Interviewer: The target is a transposase IS204/IS1001/IS1096/IS1165 DDE domain-containing protein from Enterobacter.

Target sequence: MQYKIMSDEFIILDVEKINGYLCAIESLNGADYPKVDYSFTHLKNTGSLLKSIEGHIAATYPNTVLDYWHIKIENINKSQFRESIKTWFFRFGRAEVLRDQLKPLQDGFLALLNQLVYTPQIYRINMIPPVWYATCWESILLDSIMVYLCLNLTLMNDLYCAILRFYI

Starting minibinder: SRQRRKEVERRARYIINLMAEAERQERRLKAGDLSPEERAEIEAWLAHSEAEIEAEFEQFEEEVAELRRE

A model of the two together, with the target as the first chain:
């Protein structure tokens, strides 16, 4: 229960700040192209890394059967993490035009992460859900003294926008 | 409400992807070149996915109703 030593309100505030940077970056990247969806989430620690990931899936998709999900956890280093961030933030066709705006946002995001997590263990979460999440997706978990923080990066499929228009 | 709208979008994406995967598996059944074991596995998964799609769609509708009440 190490996250109880750290105030939940303190974590919530920092997570909100990080999501603010992510929202700014996705607004620049997704204006005229398939939308991206970046989010940063504090996962409840329910005993172990794997159990905490499973708990998050069950909370997110309460009607799923966990046995159909295949979860693999890969330890990655800081260089691999930074390369993933660079790829996701600068991958889409407007990056060269928007570099002066994207670079400071990336730097601010990374600075906030570094303040929130001290020397984390970094994991790429490779999931094979019963369904494809998106065209491309990546989940990266930061473990700092049993505080689990998950960065979710997705490139969204245009088809679901039609369903949203029908219902919203 | 931005966060709630994004969560509703994520559920819609999940539902669309469940439906697309179910369609792929139905095509495999129609192709007819499966072993009895493979057929049974696909049919079991399809039954589960139909129930999950229905339940997820009900959740989606509730979330949309909540957004409209704001």
């Amino acid at each position: 229960m190490q996250y109880k030593i750290m105030s939940d309100e303190f974590i919530i505030l920092d997570v909100e700040k990080i999501n603010g940077y992510l929202c700014a970056i996705e607004s620049l990247n997704g204006a005229d192209y398939p939308k991206v969806d970046y989010s940063f989430t504090h996962l409840k620690n329910t005993g172990s890394l794997l159990k905490s990931i499973e708990g998050h899936i069950a909370a997110t998709y309460p009607n799923t059967v966990l046995d159909y999900w295949h979860i693999k956890i890969e330890n990655i280093n800081k260089s691999q993490f930074r390369e993933s961030i660079k790829t996701w933030f600068f991958r889409f066709g407007r990056a060269e035009v928007l570099r002066d705006q994207l670079k400071p946002l990336q730097d601010g995001f990374l600075a906030l992460l570094n303040q929130l997590v001290y020397t984390p263990q970094i994991y790429r979460i490779n999931m094979i859900p019963p369904v494809w999440y998106a065209t491309c997706w990546e989940s990266i978990l930061l473990d700092s003294i049993m505080v689990y923080l998950c960065l979710n990066l997705t490139l969204m499929n245009d088809l679901y926008c039609a369903i949203l228009r029908f219902y919203i | 409400s931005r966060q709630r709208r994004k969560e509703v979008e994520r559920r819609a994406r999940y539902i669309i992807n469940l439906m697309a995967e179910a369609e792929r598996q139905e095509r495999r059944l129609k192709a007819g070149d499966l072993s009895p074991e493979e057929r049974a596995e696909i049919e079991a998964w399809l039954a589960h996915s139909e129930a999950e799609i229905e339940a997820e769609f009900e959740q989606f509708e509730e979330e949309v109703a909540e957004l409209r009440r704001e």

Designer: All structures and binding effects here are computed estimates, untested by experiment.

Interviewer: The first step makes V8F and N17R in the binder's first helix. V8 grazes target I168, while N17 rests on target V131 and hydrogen-bonds to the backbone of W132 and Y133. What do you predict?

Designer: Probably weaker engagement, with no reliable binding pose. Both replacements are bulkier and may crowd the interface. The starting sequence remains the working design.

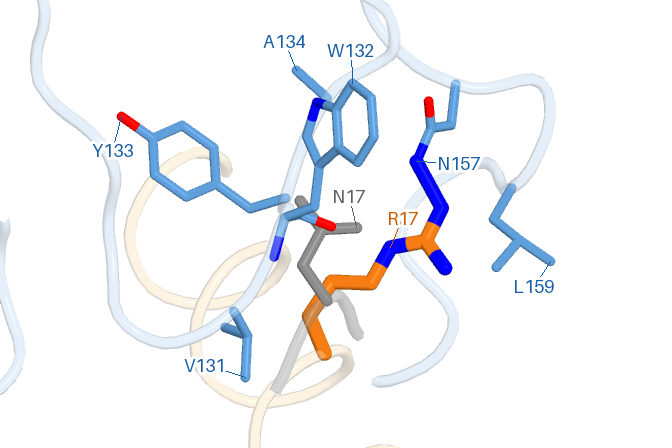
N17R near target V131, W132 and Y133, with the old side chain gray, the new one orange and target residues blue. Dashes in these pictures mark polar contacts in a single prediction; the discussion ignores those that don't recur across predictions.

Interviewer: Binder R11 hydrogen-bonds to target T60's backbone, and binder E52 lies against target N63 and T64. Would R11H with E52N hold on more firmly?

Designer: No, far less firmly, by prediction, so both are dropped. The complex becomes uncertain, perhaps because the shorter side chains cannot reach that stretch of target.

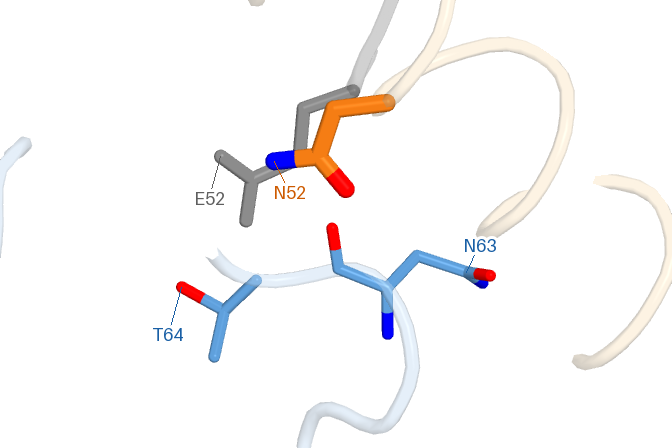
E52N beside target N63 and T64.

Interviewer: Should I order V8A with Q59L? V8 only brushes target I168, and Q59, in the second helix, has no lasting contact.

Designer: Predicted binding improves, and this becomes the working design. A8 makes no consistent contact, but L59 settles on target P62, and binder L67 picks up target I168. Leucine plausibly suits proline's nonpolar ring, though either substitution could contribute.

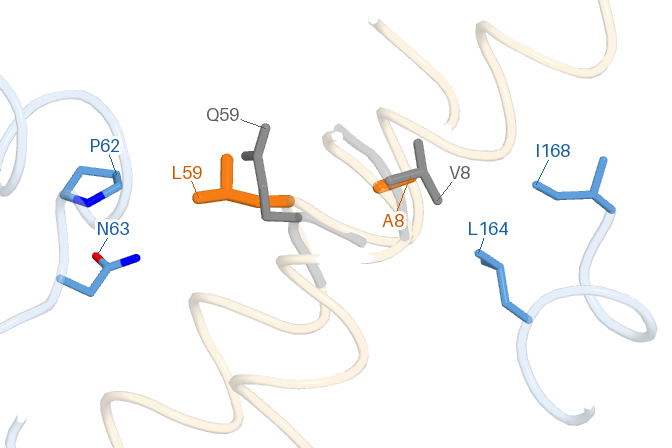
Q59L and V8A with target P62, N63, L164 and I168.

Interviewer: Would R11P with L59Q outcompete it? These residues contact target T60 and P62, respectively.

Designer: No, it is expected to lose badly, with no dependable pose, and is discarded. The starting design accommodated Q59, so I suspect proline, which disrupts helices and cannot supply arginine's hydrogen bond.

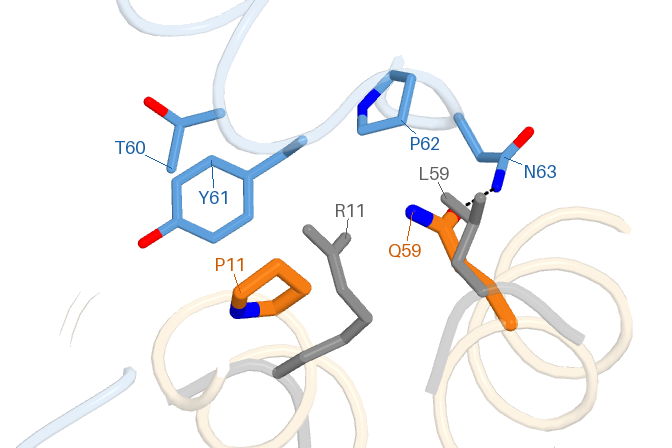
L59Q and R11P near target T60, Y61, P62 and N63.

Interviewer: Binder Y14 nestles among target Y61, W69 and V131 and hydrogen-bonds to T64. Binder H48 lies on target V65 and Y68. Is Y14K with H48L stronger?

Designer: No, far weaker in the prediction, so neither stays. No convincing complex forms. Putting a charge where a ring met nonpolar groups seems costly, although H48L may share the blame.

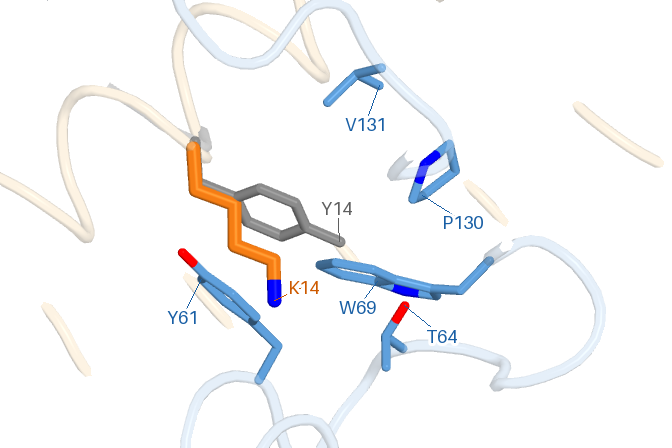
Y14K, laid onto the earlier design's pose, among target Y61, T64, W69 and V131.

Interviewer: Predict the consequence of I16M, E52L and L59T. I16 touches target Y160 and I163, E52 touches N63 and T64, and L59 covers P62.

Designer: Probably much weaker engagement, and we keep the working design. The pose is unresolved. Leucine lacks glutamate's polar tip and threonine offers proline less nonpolar surface, but these effects cannot be separated.

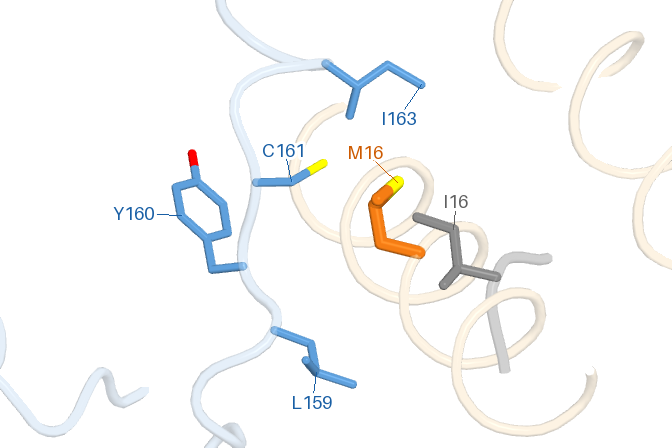
I16M near target L159, Y160 and I163.

Interviewer: Would I16V with E56L grip more firmly? I16 meets target Y160 and I163, and E56 hydrogen-bonds to target N63.

Designer: No, the modeled grip is weaker, so we leave both. V16 contacts target L159 and I163, losing Y160, while L56 trades the hydrogen bond for contact with target Y61. Binder Y14 also loses its bond to target T64. New contacts elsewhere apparently fail to compensate.

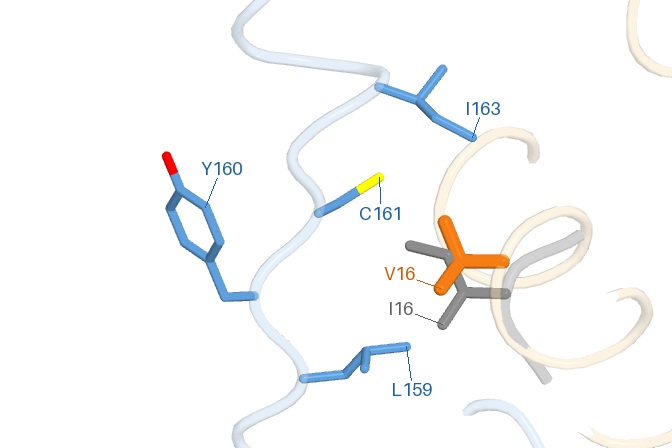
I16V beside target L159, Y160 and I163.

Interviewer: Consider R5I, E9D, R11T and E52R. The originals contact target I168, L164, T60 and the N63–T64 pair, respectively. Better or worse?

Designer: Predicted binding drops sharply, and none is kept. With no trustworthy pose, the cause is unclear. Shortening R11 and reversing E52's charge are candidates, as both positions also changed in earlier losing variants.

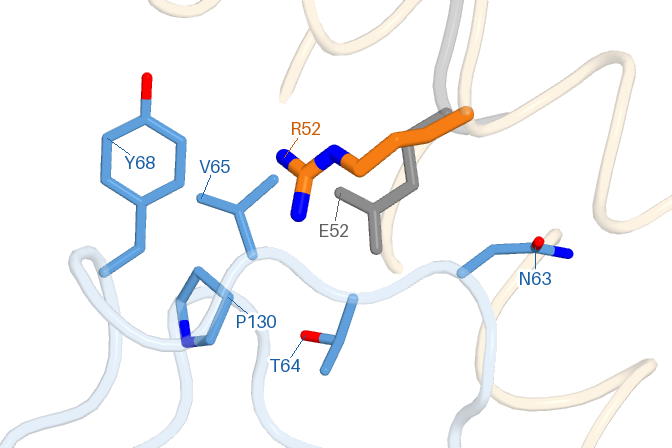
E52R near target N63, T64 and V65.

Interviewer: Would Y14V with F60Y win out? Y14 sits among target Y61, T64, W69 and V131, and F60 leans on target L164 and Y167.

Designer: No, it would plausibly lose by a wide margin, so the working design stands. The binder finds no settled placement. Valine, like lysine, probably cannot replace Y14's broad ring, and a hydroxyl at 60 may also fit poorly.

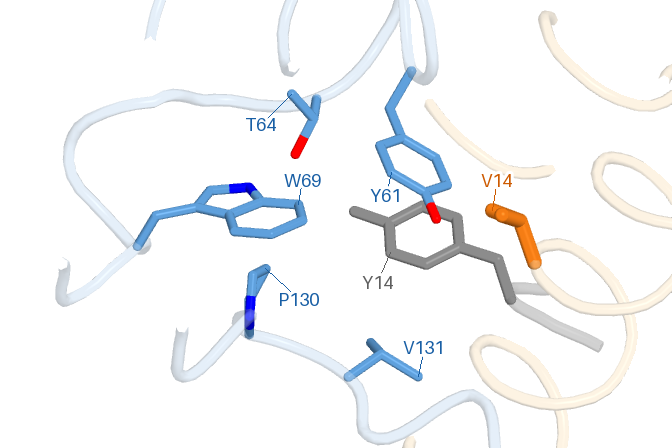
Y14V among target Y61, T64, W69 and V131.

Interviewer: Binder R13 lies along target M156 and Y160, with I16 against Y160 and I163. Is R13A with I16F stronger?

Designer: No, it is predicted to be weaker and is set aside. A13 retains only target Y160, while F16 keeps isoleucine's partners and adds L159. These contacts don't clearly explain the decline.

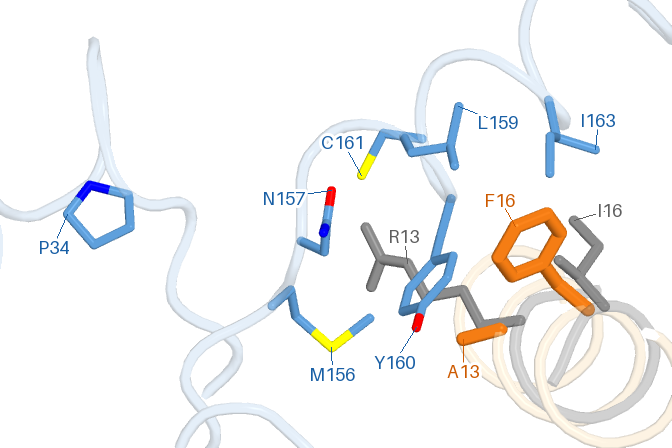
R13A and I16F with target M156, L159, Y160 and I163.

Interviewer: What about R13A with N17A? R13 touches target M156 and Y160, while N17 touches V131 and W132 and bonds to W132's backbone.

Designer: Probably stronger engagement, and both carry forward. A13 meets target Y160 and C161, and A17 meets V131, Y133 and Y160. Binder Y14 gains target Y133, while A8 and L67 gain L164. Two small, helix-friendly residues may let the helix sit closer. R13A also appeared in the previous step, so its company evidently matters.

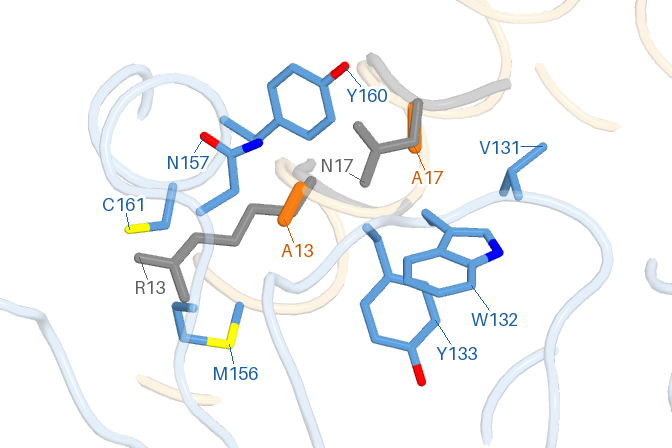
N17A and R13A with target V131, Y133, Y160 and C161.

Interviewer: Would R2V, A20E and A44K tighten the hold? R2 rests on target C23, A20 skims target Y160, and A44 has no persistent partner.

Designer: Yes, the predicted hold is firmer, and all three join the working design. E20 lies against target Y160 and hydrogen-bonds to it, V2 hardly reaches C23, and K44 stays unengaged. Glutamate accepting a bond from tyrosine is the likeliest explanation, though it isn't isolated.

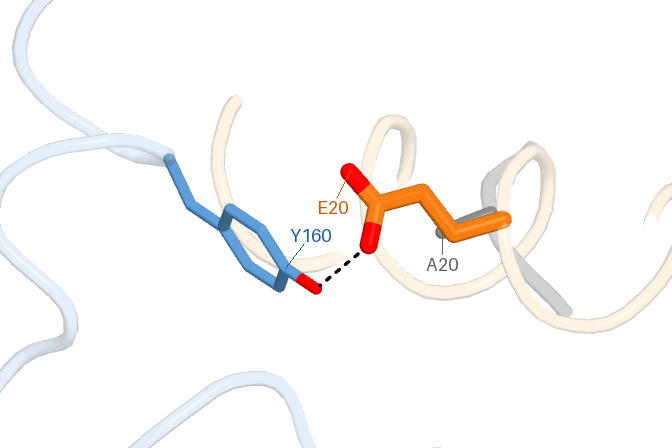
A20E beside target Y160.

Interviewer: Should I order R10Y, E20V, E41M and H48L together? R10 forms a salt bridge with target D37, E20 bonds to Y160, and E41 and H48 graze Y68.

Designer: Predicted binding is far worse, so we pass. No credible pose emerges. Tyrosine cannot form that salt bridge, nor valine that hydrogen bond, which may explain the loss.

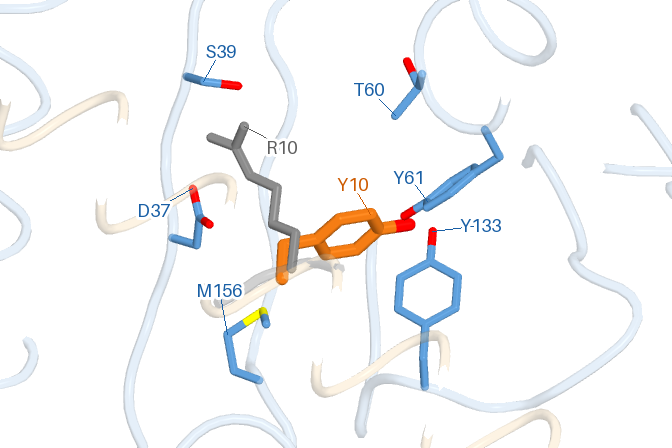
R10Y, laid onto the earlier design's pose, near target D37, S39 and M156.

Interviewer: Would R5K, E52L and F60W outcompete the working design? R5 brushes target L164 and I168, E52 contacts N63 and T64, and F60 contacts L164 and Y167.

Designer: No, I expect it to lose heavily, and it goes no further. K5 just grazes target I168, L52 keeps only N63, and W60 has no stable contact. Binder Y14's bond to target T64 disappears too. Tryptophan may be too large, and leucine poorly matched to the polar loop.

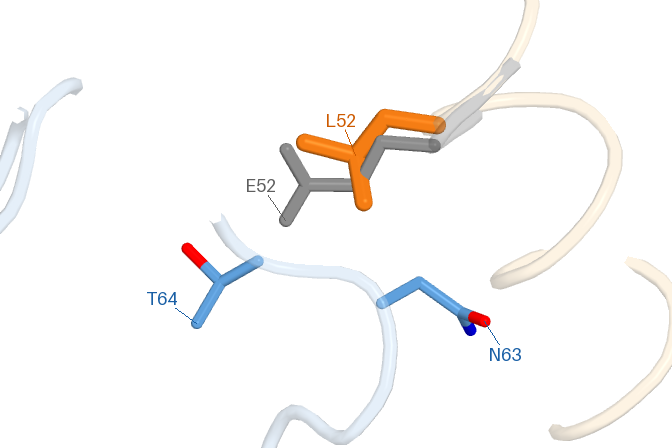
E52L beside target N63 and T64.

Interviewer: Is the V2R, H48D and E58A variant stronger? V2 and H48 lightly touch target C23 and Y68, respectively, and E58 has no regular partner.

Designer: No, it is predicted to be about equivalent, so the working design stays. R2 regains target C23, D48 contacts V65 and Y68 and hydrogen-bonds to Y68, and A58 remains unengaged. The contacts don't explain why these additions bring no gain.

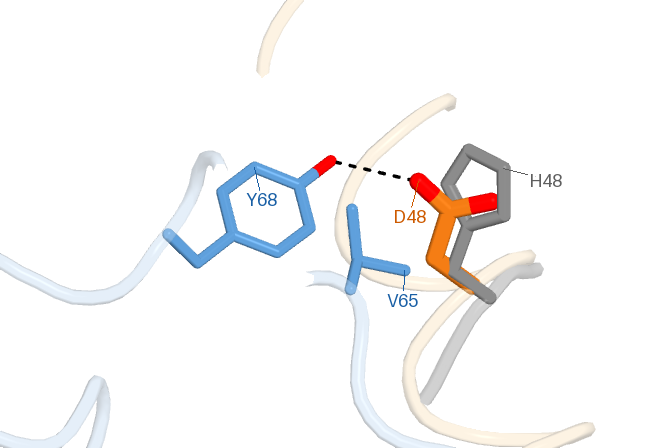
H48D beside target V65 and Y68.

Interviewer: Predict the consequence of I16F, H48D, E56D and L67V. I16 contacts target Y160 and I163, H48 grazes Y68, E56 bonds to N63, and L67 contacts L164 and I168.

Designer: Probably stronger engagement, and all four are kept. F16 lies on target Y160 and I163, and D48 again bonds to Y68. D56 only skims target T60 through P62, and V67 disengages. Binder K6 and R10 nestle against target D37, with R10 also reaching M156. Phenylalanine may fit better now that neighboring positions 17 and 20 have changed, but no substitution earns sole credit.

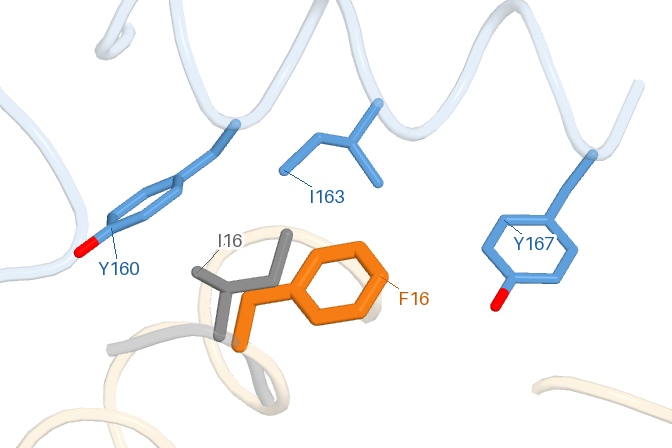
I16F near target Y160, I163 and Y167.

Interviewer: Which design comes out best overall?

Designer: This last one, with a confidently modeled interface and far better predicted binding than the start: SVQRRKEAERRAAYIFALMEEAERQERRLKAGDLSPEERAEIEKWLADSEAEIEADFELFEEEVAEVRRE

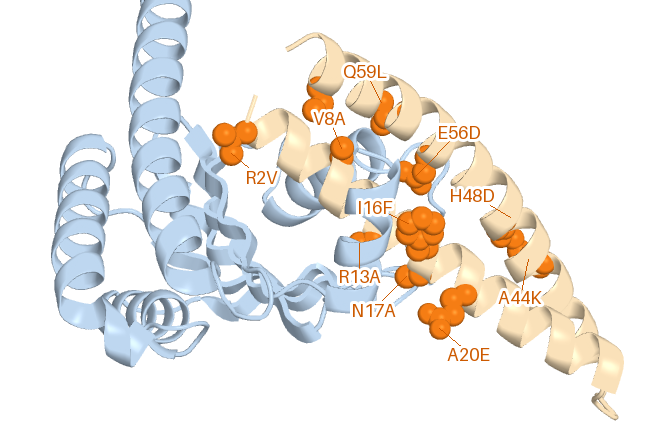
The final complex, target pale blue and binder pale orange, with side chains that differ from the start as orange spheres.

Interviewer: What does this target want from a binder?

Designer: The predictions favor an aromatic Y14 among target Y61, W69, P130, V131 and Y133, with alanines together at binder positions 13 and 17. Nonpolar side chains suit binder position 16 against target Y160 and I163, 59 against P62, and 60 against L164.

Around these, the favored design places positive K6 by target E26 and D37, R10 by D37, and R11 at T60's backbone. Acidic E9 pairs with target K35, while E20, D48 and E52 hydrogen-bond to target Y160, Y68 and T64, respectively.

The predictions discourage replacing binder R11, Y14 or E52, enlarging F60, or putting proline in the first helix. Those lessons come from combined substitutions, so each is tentative, and an added contact alone doesn't guarantee better predicted binding.